# Designing against a mixed-charge groove: a GAF domain minibinder

The target is a GAF domain-containing protein from an Actinomycetes bacterium, and the site poses a mixed problem. The target's strand residues Glu66, Ile67 and Val68 offer an exposed backbone. Around them lie greasy patches (Leu64, Ile73, Pro75, Val117), acids (Asp110, Glu114, Glu121) and bases (Arg74, Lys125). A binder must cover the grease without leaving charges unpaired.

Target sequence: MDLDEYIAATVARLHRDERSFDWVGVYVVEGDTLVLGPYEGKPTDHDSIPAGQGVCGAVAASGLTEIVPDVRIRPGHIACDLNTRSEVVVPIVVRGEVFGVLDVDSDTLDAFGEREVGVIERAAKEIAARV

The starting binder, a 74-residue minibinder, laid its strand 1 along the target strand, with helix 2 alongside.

Starting design: MSDDTELRIRIRIEPAEEPPEDGKSYFRATSAALAEQLDEPNRRRVEAALDYYESHASEDPPFRVVITVELVPR

A model of the two together, with the target as the first chain:
């Protein structure tokens, strides 16, 4: 199975299996830009994100999971959809470098507790193992 | 610590009544000794994230940055 197919299957599984995961997608680091890869959910206008911008850009730069219980209070938030209320972004780290980010949005405020974040982090590690 | 464990570092952005005075947020870990033992790359990552939010500390609405460091099963 090629990498893009594996990522797409993982993203689809997360979106299908988790009711509050309203948008699930992977952005891949390409130079100083995050480029949208496979996703599930409503179409987005953010096919690319400049480095350091939004939660995805911050996570790509830091390599640290970021949990945003309320997107309206996070400085620099980039809204994929007007209905989005909370977001988690998890880095996909390969050999100490950020390959990309797994981005999960919810229309539900504070949708991501310990279990949900753990599910997303585990999926990011599974993707990293295939890179 | 065994080879079957890893550090888990998470950043949570929470609403606050007032911005932190110095732009810094609290640092919480499963063990205080573990937090003091961050290796140099992880310390730099945490500091970079804090520097970013510190530069936005005066923006409305007010927020705080919560950083959790835990030792977890791989």
């Amino acid at each position: 199975m090629d990498l893009d197919e594996y990522i797409a299957a993982t993203v689809a599984r997360l979106h299908r299996d988790e009711r509050s995961f309203d948008w699930v997608g992977v952005y891949v680091v390409e130079g100083d830009t995050l480029v949208l890869g496979p996703y599930e959910g409503k179409p987005t206008d953010h096919d690319s994100i400049p480095a350091g911008q939004g939660v995805c850009g911050a996570v790509a730069a830091s390599g640290l999971t970021e949990i945003v219980p309320d997107v309206r209070i996070r400085p620099g938030h980039i809204a994929c959809d007007l209905n989005t209320r909370s977001e988690v972004v998890v880095p996909i780290v390969v050999r100490g470098e950020v390959f990309g980010v797994l981005d999960v949005d919810s229309d539900t405020l504070d949708a991501f507790g310990e279990r949900e974040v753990g599910v997303i982090e585990r999926a990011a590690k599974e993707i990293a193992a295939r890179v | 610590m065994s080879d079957d464990t890893e550090l888990r570092i998470r950043i949570r952005i929470e609403p606050a009544e007032e911005p932190p005075e110095d732009g810094k947020s609290y640092f919480r870990a499963t063990s205080a000794a573990l937090a003091e033992q961050l290796d140099e790359p992880n310390r730099r990552r945490v500091e970079a994230a804090l520097d970013y939010y510190e530069s936005h500390a005066s923006e409305d609405p007010p927020f705080r940055v919560v950083i959790t460091v835990e030792l977890v099963p791989r």

Structures and outcomes alike are computed, not measured: each effect on binding is inferred from how a structure prediction model rated the interface. Each variant is compared with the running best, the design that later mutations build on.

## 1. I13P/R45E/F63Y

This variant was a poorer predicted binder than the running best, which stayed as it was. In strand 1, Ile13 had paired backbone to backbone with the target's Ile67; Pro13 lost that pairing, plausibly because proline has no backbone N-H to offer. In helix 2, Arg45 had packed against Ser62 and Leu64, which Glu45 only grazed. Tyr63, in strand 3, still covered Pro75. The mutations came together, so their shares are unknown.

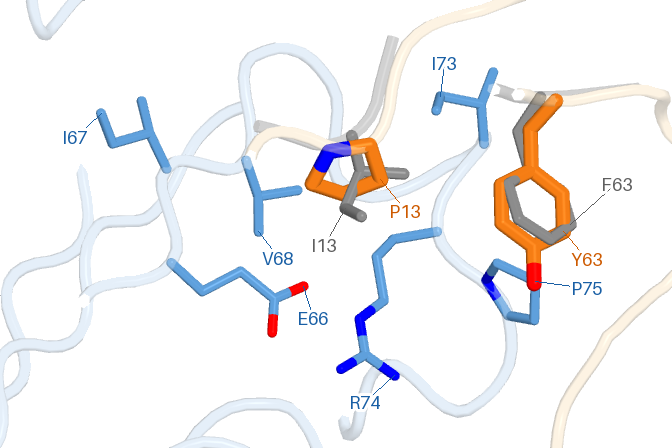
Close-up of I13P and F63Y near the target's Glu66, Ile67, Val68, Ile73, Arg74 and Pro75, with old side chains gray, new ones orange and target residues blue. In every panel, a dashed line is a polar contact in that particular model; a bond that most other predictions lack is treated as absent in the text.

## 2. R10L/Q37L/D60G

Predicted binding was about the same, and the running best was kept. Arg10, in the middle of strand 1, had formed salt bridges with the target's Glu114 and Glu121 and packed against Thr65, Ile67 and Val117. Leu10 kept only Thr65 and Ile67. The binder's Arg8 picked up a salt bridge with Glu121, which may have offset part of the lost charge pairing. Positions 37 (helix 1) and 60 (a loop) had no steady target contact before or after.

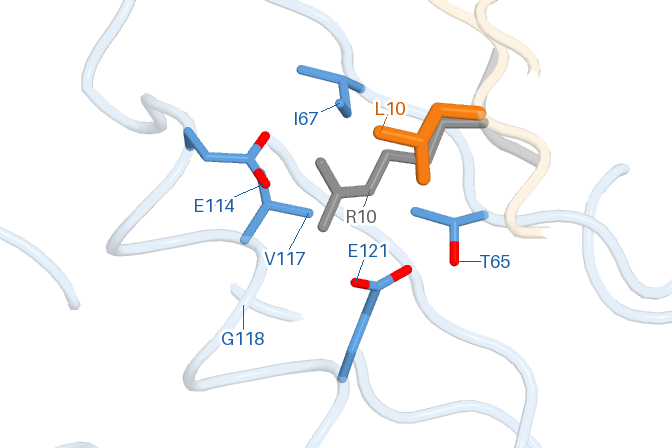
Close-up of R10L with the target's Thr65, Ile67, Glu114, Val117, Gly118 and Glu121.

## 3. I11L/A32P/H56Y

This one was predicted to bind better and became the running best. In strand 1, Leu11 kept its backbone pairing with Thr65 and Ile67 and its packing on Leu64, but no longer packed against Glu66. In helix 2, His56 had covered Pro75; Tyr56 covered Pro75 and Gly76, so its larger aromatic ring may have helped. Position 32, in helix 1, touched nothing on the target. No mutation was tested alone.

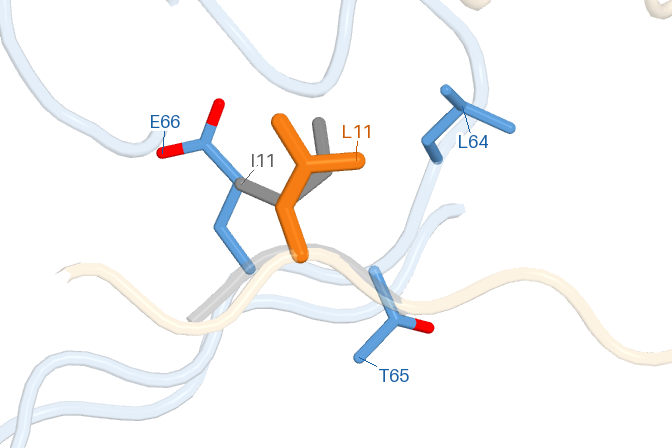
Close-up of I11L with the target's Leu64, Thr65 and Glu66.

## 4. R8A/I9L/E14K/Y53V

The variant was predicted to bind far worse, so the running best stood. Helix 2's Tyr53 had hydrogen-bonded to the target's Glu66 and Arg74 and packed against them and Pro75; Val53 had no steady contact. In strand 1, Ala8 gave up Arg8's salt bridge with Glu114, while Leu9 still met Leu64 and Lys14 grazed Ile73 as Glu14 had. Losing Tyr53's ring and hydroxyl together probably contributed, though the R8A loss cannot be separated from it.

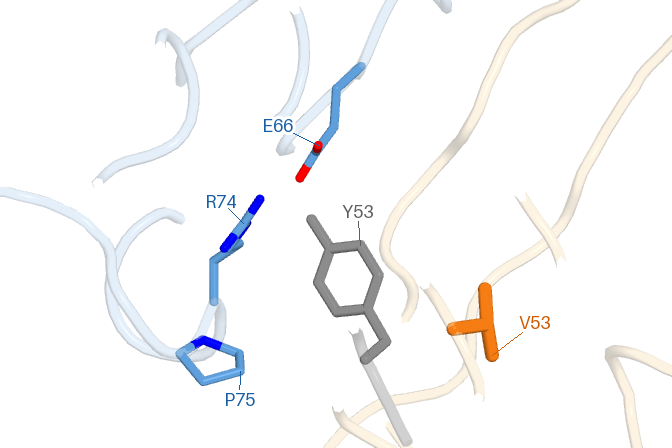
Close-up of Y53V with the target's Glu66, Arg74 and Pro75.

## 5. R8P/R10K/R12E

Here the prediction was far worse, and the running best was unchanged. All three mutations fell in strand 1. Arg8 and Arg10 had paired with the target's acids Glu114 and Glu121, and Arg12 with Asp110 while packing against Ile67 and Pro69. The model could not place this variant reliably, so there are no new contacts to compare. Glu12 would set a negative charge where a positive one had faced Asp110, a likely source of repulsion.

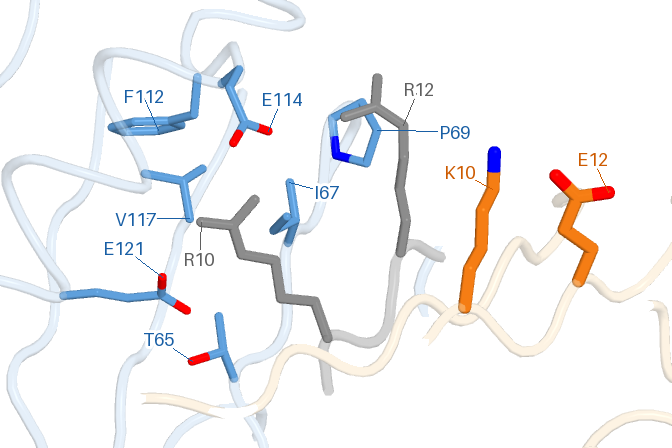
Close-up of R10K and R12E, the variant laid onto the earlier design's pose, with the target's Thr65, Ile67, Pro69, Phe112, Glu114, Val117 and Glu121.

## 6. L11V/R12K/V46Y

This was a poorer predicted binder, and the running best remained. In strand 1, Val11 kept the backbone pairing and packing on Leu64, and added Glu66. Lys12 still packed against Ile67 and Pro69 but lost the salt bridge with the target's Asp110. In helix 2, Val46 had grazed Leu64 and Tyr46 did not. Arg10 also stopped packing against Ile67. The lost charge pair may have contributed, but the contacts do not settle the cause.

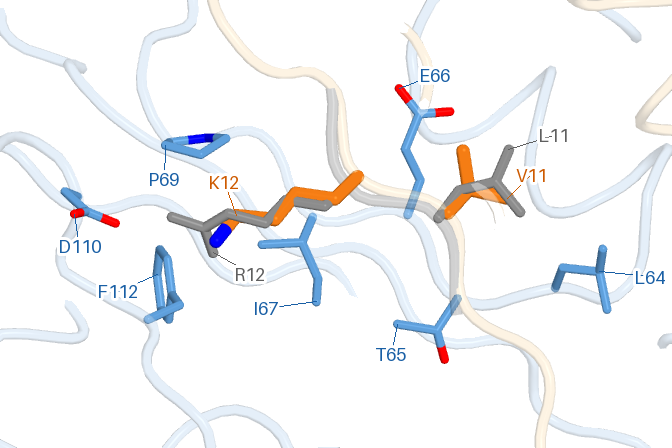
Close-up of L11V and R12K with the target's Leu64, Thr65, Glu66, Ile67, Pro69, Asp110 and Phe112.

## 7. I9V/E14F/P62A

Again the variant was predicted to bind worse, and the running best carried on. Val9, in strand 1, still packed against the target's Leu64, but it is smaller than Ile9 and may have covered less of it. Phe14 grazed Ile73 just as Glu14 had, while Ala62, in a loop, lost Pro62's slight touch there. Elsewhere, Arg8 switched its salt bridge from Glu114 to Glu121, and Arg12 lost its pairing with Asp110.

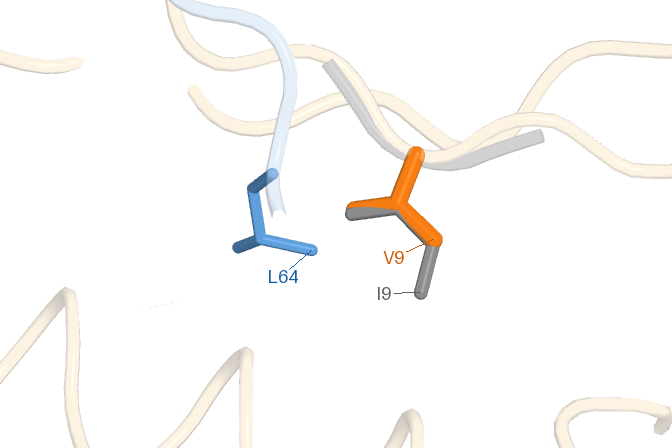
Close-up of I9V with the target's Leu64.

## 8. L11I/Y26F/Y52N

This variant was a better predicted binder and became the running best. Ile11 restored the starting residue in strand 1 and its packing on Glu66, while keeping Leu64 and the backbone pairing. In helix 2, Tyr52 had hydrogen-bonded to the target's Arg74; Asn52 instead packed against Ala58 and hydrogen-bonded to its backbone. A small polar side chain may suit that spot. The gain came despite lost salt bridges from Glu6 to Lys125 and from Arg12 to Asp110. Phe26, in a loop, made no target contact.

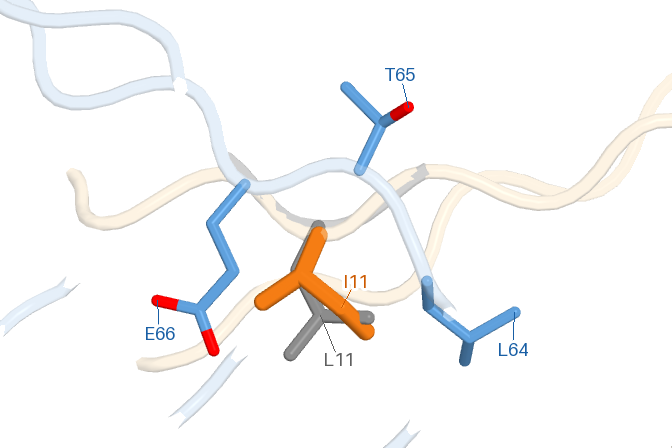
Close-up of L11I with the target's Leu64, Thr65 and Glu66.

## 9. A48R/Y53L/D60G

The prediction was worse, and the running best was retained. Both contacting mutations sat in helix 2. Arg48 packed against the target's Ser62, as Ala48 had. Leu53 packed against Arg74 and Pro75 but lost Tyr53's packing on Glu66 and its hydrogen bonds to Glu66 and Arg74, which a hydrocarbon side chain cannot make. That is a likely contributor. Asn52 also lost its hydrogen bond to Ala58, while Arg12 regained Asp110. Gly60 touched nothing.

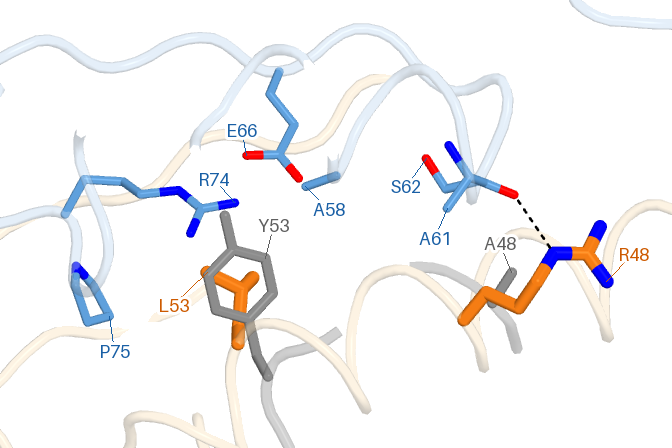
Close-up of Y53L and A48R with the target's Ala58, Ala61, Ser62, Glu66, Arg74 and Pro75.

## 10. E6K/R8D/R10Q/F63T

Predicted binding was far worse, leaving the running best in place. In strand 1, Glu6 had grazed the target's Lys125, Arg8 had paired with Glu114, and Arg10 with Glu114 and Glu121. In strand 3, Phe63 had covered Ile73 and Pro75. The model found no dependable placement for the variant. Lys6 and Asp8 would each face a like charge, so repulsion is a plausible reason.

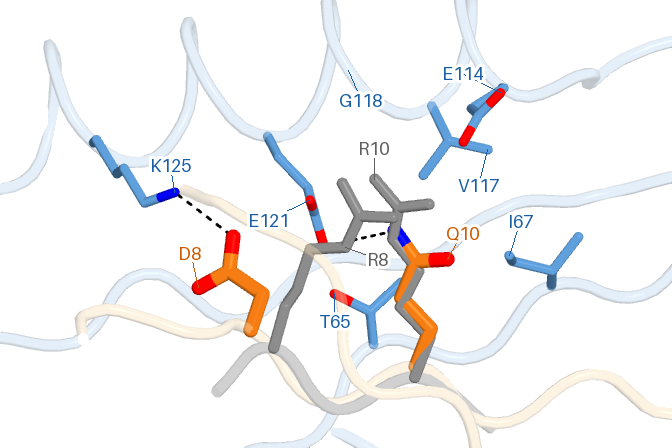
Close-up of R10Q and R8D with the target's Thr65, Ile67, Glu114, Val117, Gly118, Glu121 and Lys125.

## 11. I13V/P15D/Y53A/F63Y

This variant was predicted to bind far worse, so the running best did not change. Val13 kept strand 1's backbone pairing with the target's Ile67 and its packing on Arg74, trading Val68 for Glu66. Asp15 only grazed Ile73, where Pro15 had packed. Ala53, in helix 2, lost every steady contact of Tyr53, and Tyr63, in strand 3, kept Pro75 but not Ile73. Ala53 is too small to replace the tyrosine's reach, which probably contributed.

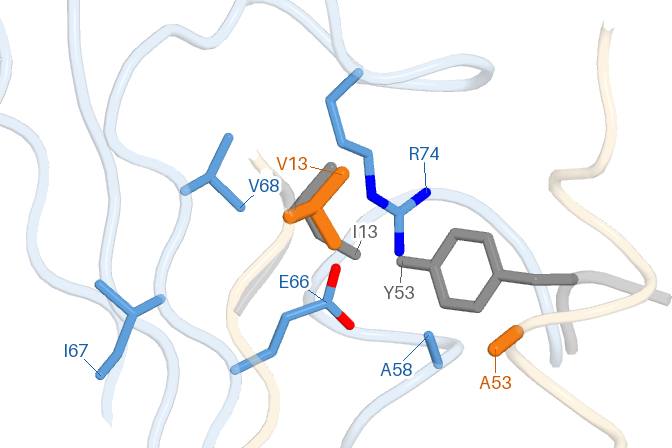
Close-up of I13V and Y53A with the target's Ala58, Glu66, Ile67, Val68 and Arg74.

## 12. R10A/I11F/A49R

The variant was a far poorer predicted binder, and the running best held. In strand 1, Arg10 had held Glu114 and Glu121, and Ile11 had packed against Leu64 and Glu66. Ala49, in helix 2, had grazed Ser62 and Leu64. No trustworthy pose emerged, so the new contacts are unknown. Ala10 removes a positive charge that faced two acids, one plausible cost among three mutations.

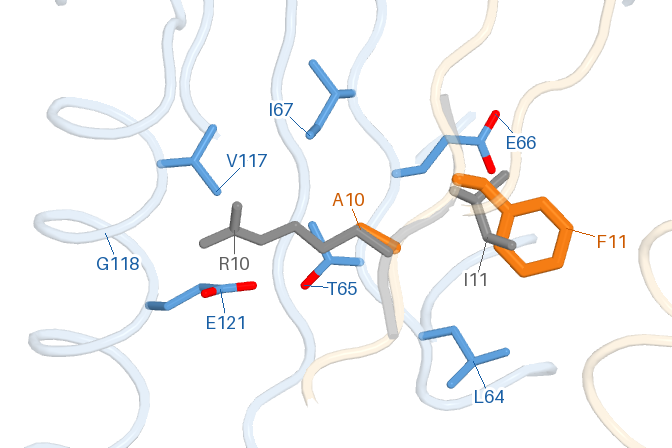
Close-up of I11F and R10A with the target's Leu64, Thr65, Glu66, Ile67, Val117, Gly118 and Glu121.

## 13. R10L/F27P/N52Y

This was predicted to bind far worse, and the running best was kept. Leu10 again held Thr65 and Ile67 while losing Val117 and the salt bridges with Glu114 and Glu121, and Arg8 again gained Glu121. In helix 2, Tyr52 still packed against Ala58 but lost Asn52's hydrogen bond to its backbone. Position 27, in strand 2, had no target contact. Since R10L came with roughly unchanged predicted binding in variant 2, it is unlikely to explain the whole fall; the contacts leave the rest open.

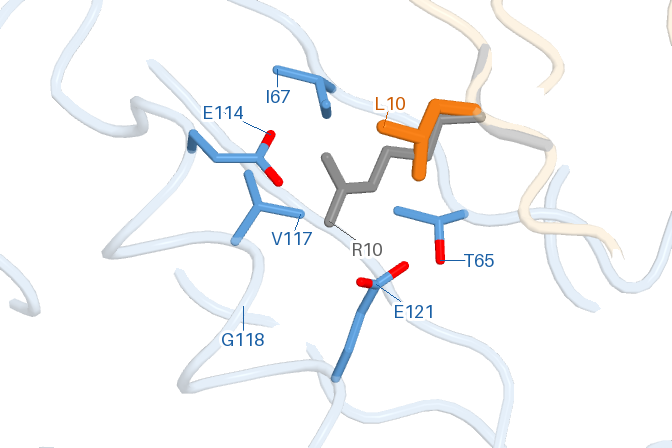
Close-up of R10L with the target's Thr65, Ile67, Glu114, Val117, Gly118 and Glu121.

## 14. R10I/I13V/R45M

The variant was predicted to bind worse, and the running best stayed. Ile10 kept Thr65 and Ile67 but, being uncharged, could not pair with the target's Glu114 and Glu121, a probable contributor. Val13 kept its backbone pairing and Arg74 but lost Val68. In helix 2, Met45 held Leu64 without Arg45's packing on Ser62. Arg8 and Glu6 gained salt bridges with Glu121 and Lys125, evidently not enough to compensate in the prediction.

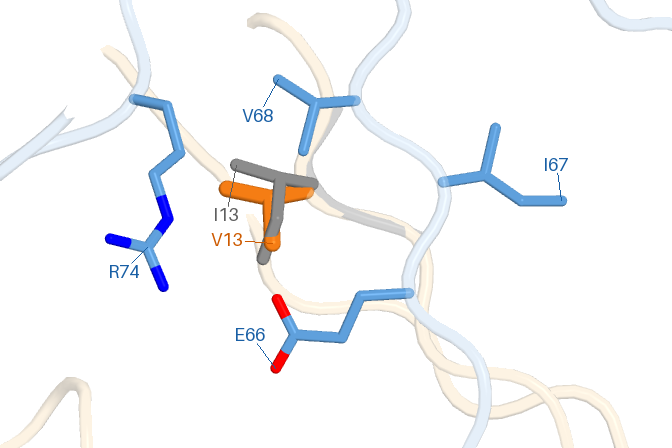
Close-up of I13V with the target's Glu66, Ile67, Val68 and Arg74.

## 15. I9Q/E14Q/P62A

Predicted binding was far worse, and the running best was unaltered. Ile9, in strand 1, had packed against the target's Leu64, while Glu14 and the loop residue Pro62 had only grazed Ile73. The model could not settle on a placement. Gln9 would put a polar side chain against greasy Leu64, which is a likely mismatch.

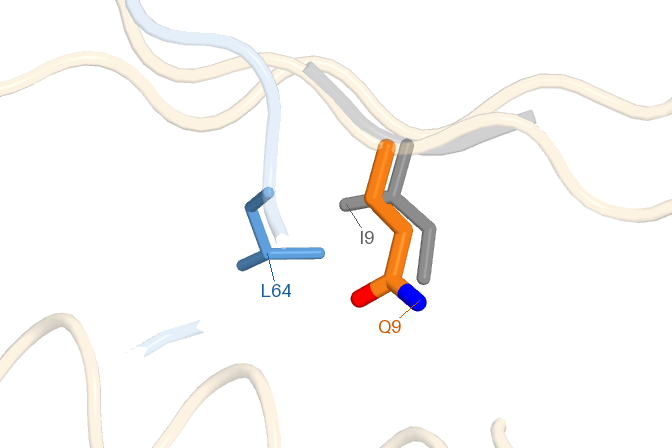
Close-up of I9Q with the target's Leu64.

## 16. I11E/V46L/A48N/A49L

This variant was a far poorer predicted binder, so the running best persisted. Ile11 had packed against the target's Leu64 and Glu66 from strand 1. In helix 2, Ala48 had packed against Ser62, Val46 had grazed Leu64, and Ala49 had grazed both. The variant's pose was too uncertain to read. Glu11 would bring a negative charge close to Glu66, a plausible source of repulsion.

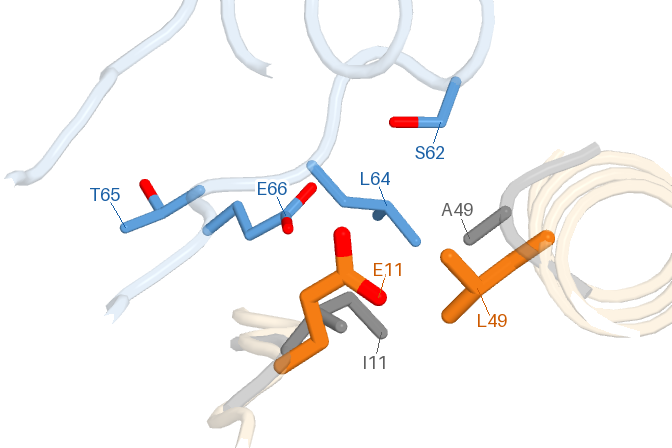
Close-up of I11E and A49L with the target's Ser62, Leu64, Thr65 and Glu66.

## 17. R10Y/P32A/N52Y/Y56D

The prediction was far worse, and the running best remained. Tyr10 held only Thr65, losing Ile67, Val117 and the salt bridges with Glu114 and Glu121. In helix 2, Tyr52 hydrogen-bonded to Arg74 but left Ala58, and Asp56 lost Tyr56's cover of Pro75. A small charged side chain is a poor match for that greasy proline, so Y56D may have added to the loss. Position 32, in helix 1, made no target contact.

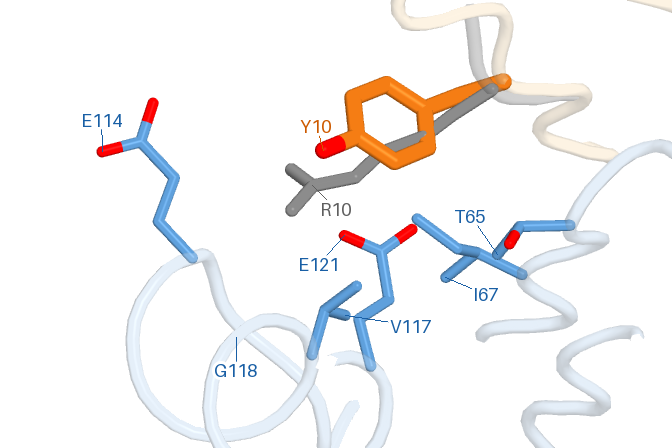
Close-up of R10Y with the target's Thr65, Ile67, Glu114, Val117, Gly118 and Glu121.

## 18. E17T/A29Y/A48R/S55Q

This variant was predicted to bind better and became the running best. In helix 2, Arg48 kept Ala48's packing on the target's Ser62 and added a side-chain hydrogen bond to the backbone of Ala61, a bond alanine cannot make. That may have helped; the same mutation in variant 9, beside Y53L, showed no such bond. Arg12 also regained its salt bridge with Asp110. Positions 17, 29 and 55 had no steady target contact, so their part is unexplained.

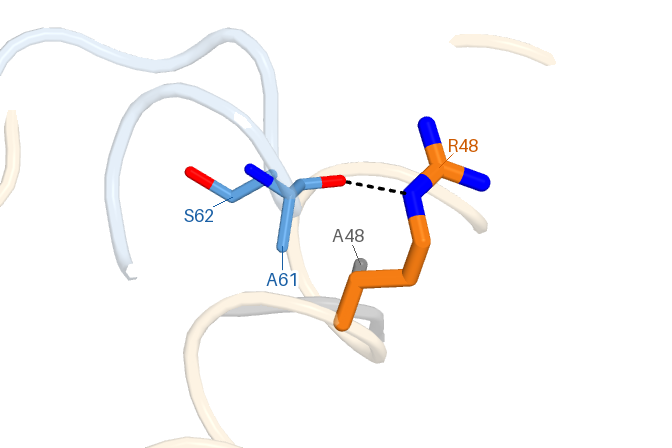
Close-up of A48R with the target's Ala61 and Ser62.

## The overall best

Variant 18 was the best design overall, and it was predicted to bind far better than the starting design. Position 11 had returned to its original isoleucine. Of the lasting changes, Asn52, Tyr56 and Arg48 touched the target.

Final design: MSDDTELRIRIRIEPATEPPEDGKSFFRYTSPALAEQLDEPNRRRVERALDNYEQYASEDPPFRVVITVELVPR

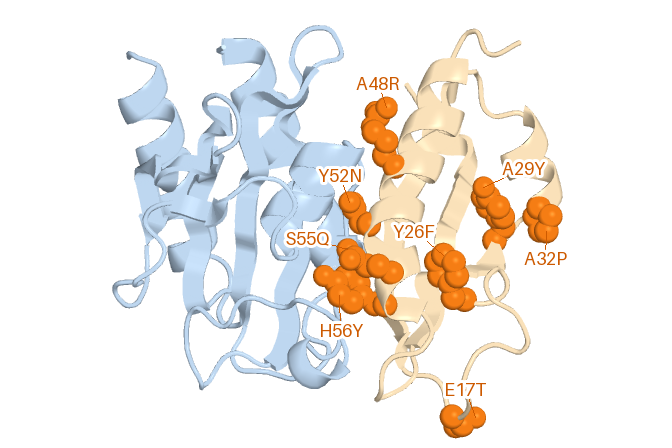
The whole final complex, with the target pale blue, the binder pale orange, and side chains that differ from the start shown as orange spheres.

## What this target wants from a binder

The predictions favor a strand 1 that pairs with the target's strand and alternates its side chains. Positions 8, 10 and 12 favored arginine, facing Glu114, Glu121 and Asp110. No replacement there improved a prediction, although R10L once left it about level. Positions 9, 11 and 13 favored greasy, branched side chains. Isoleucine is in the final design at all three, and leucine at 11 also appeared in an improved variant. Polar or acidic residues at 9 and 11, and proline at 13, came only with poorer predictions.

On helix 2, position 53 favored tyrosine, which could both pack and hydrogen-bond; valine, leucine and alanine all accompanied losses. Position 52 favored asparagine beside Ala58, and 56 an aromatic over Pro75. Arginine suited 45, and also 48, though there its record was mixed. Phenylalanine at 63 served Pro75, and its replacements never accompanied a gain.

What to avoid, on these predictions, is acid facing Asp110, Glu114 or Glu66, and base facing Lys125. The final design still has Glu70 near Glu114, an unfavorable pairing that was never tested by mutation. Because mutations always came in groups, these are preferences to test one at a time, not proven rules.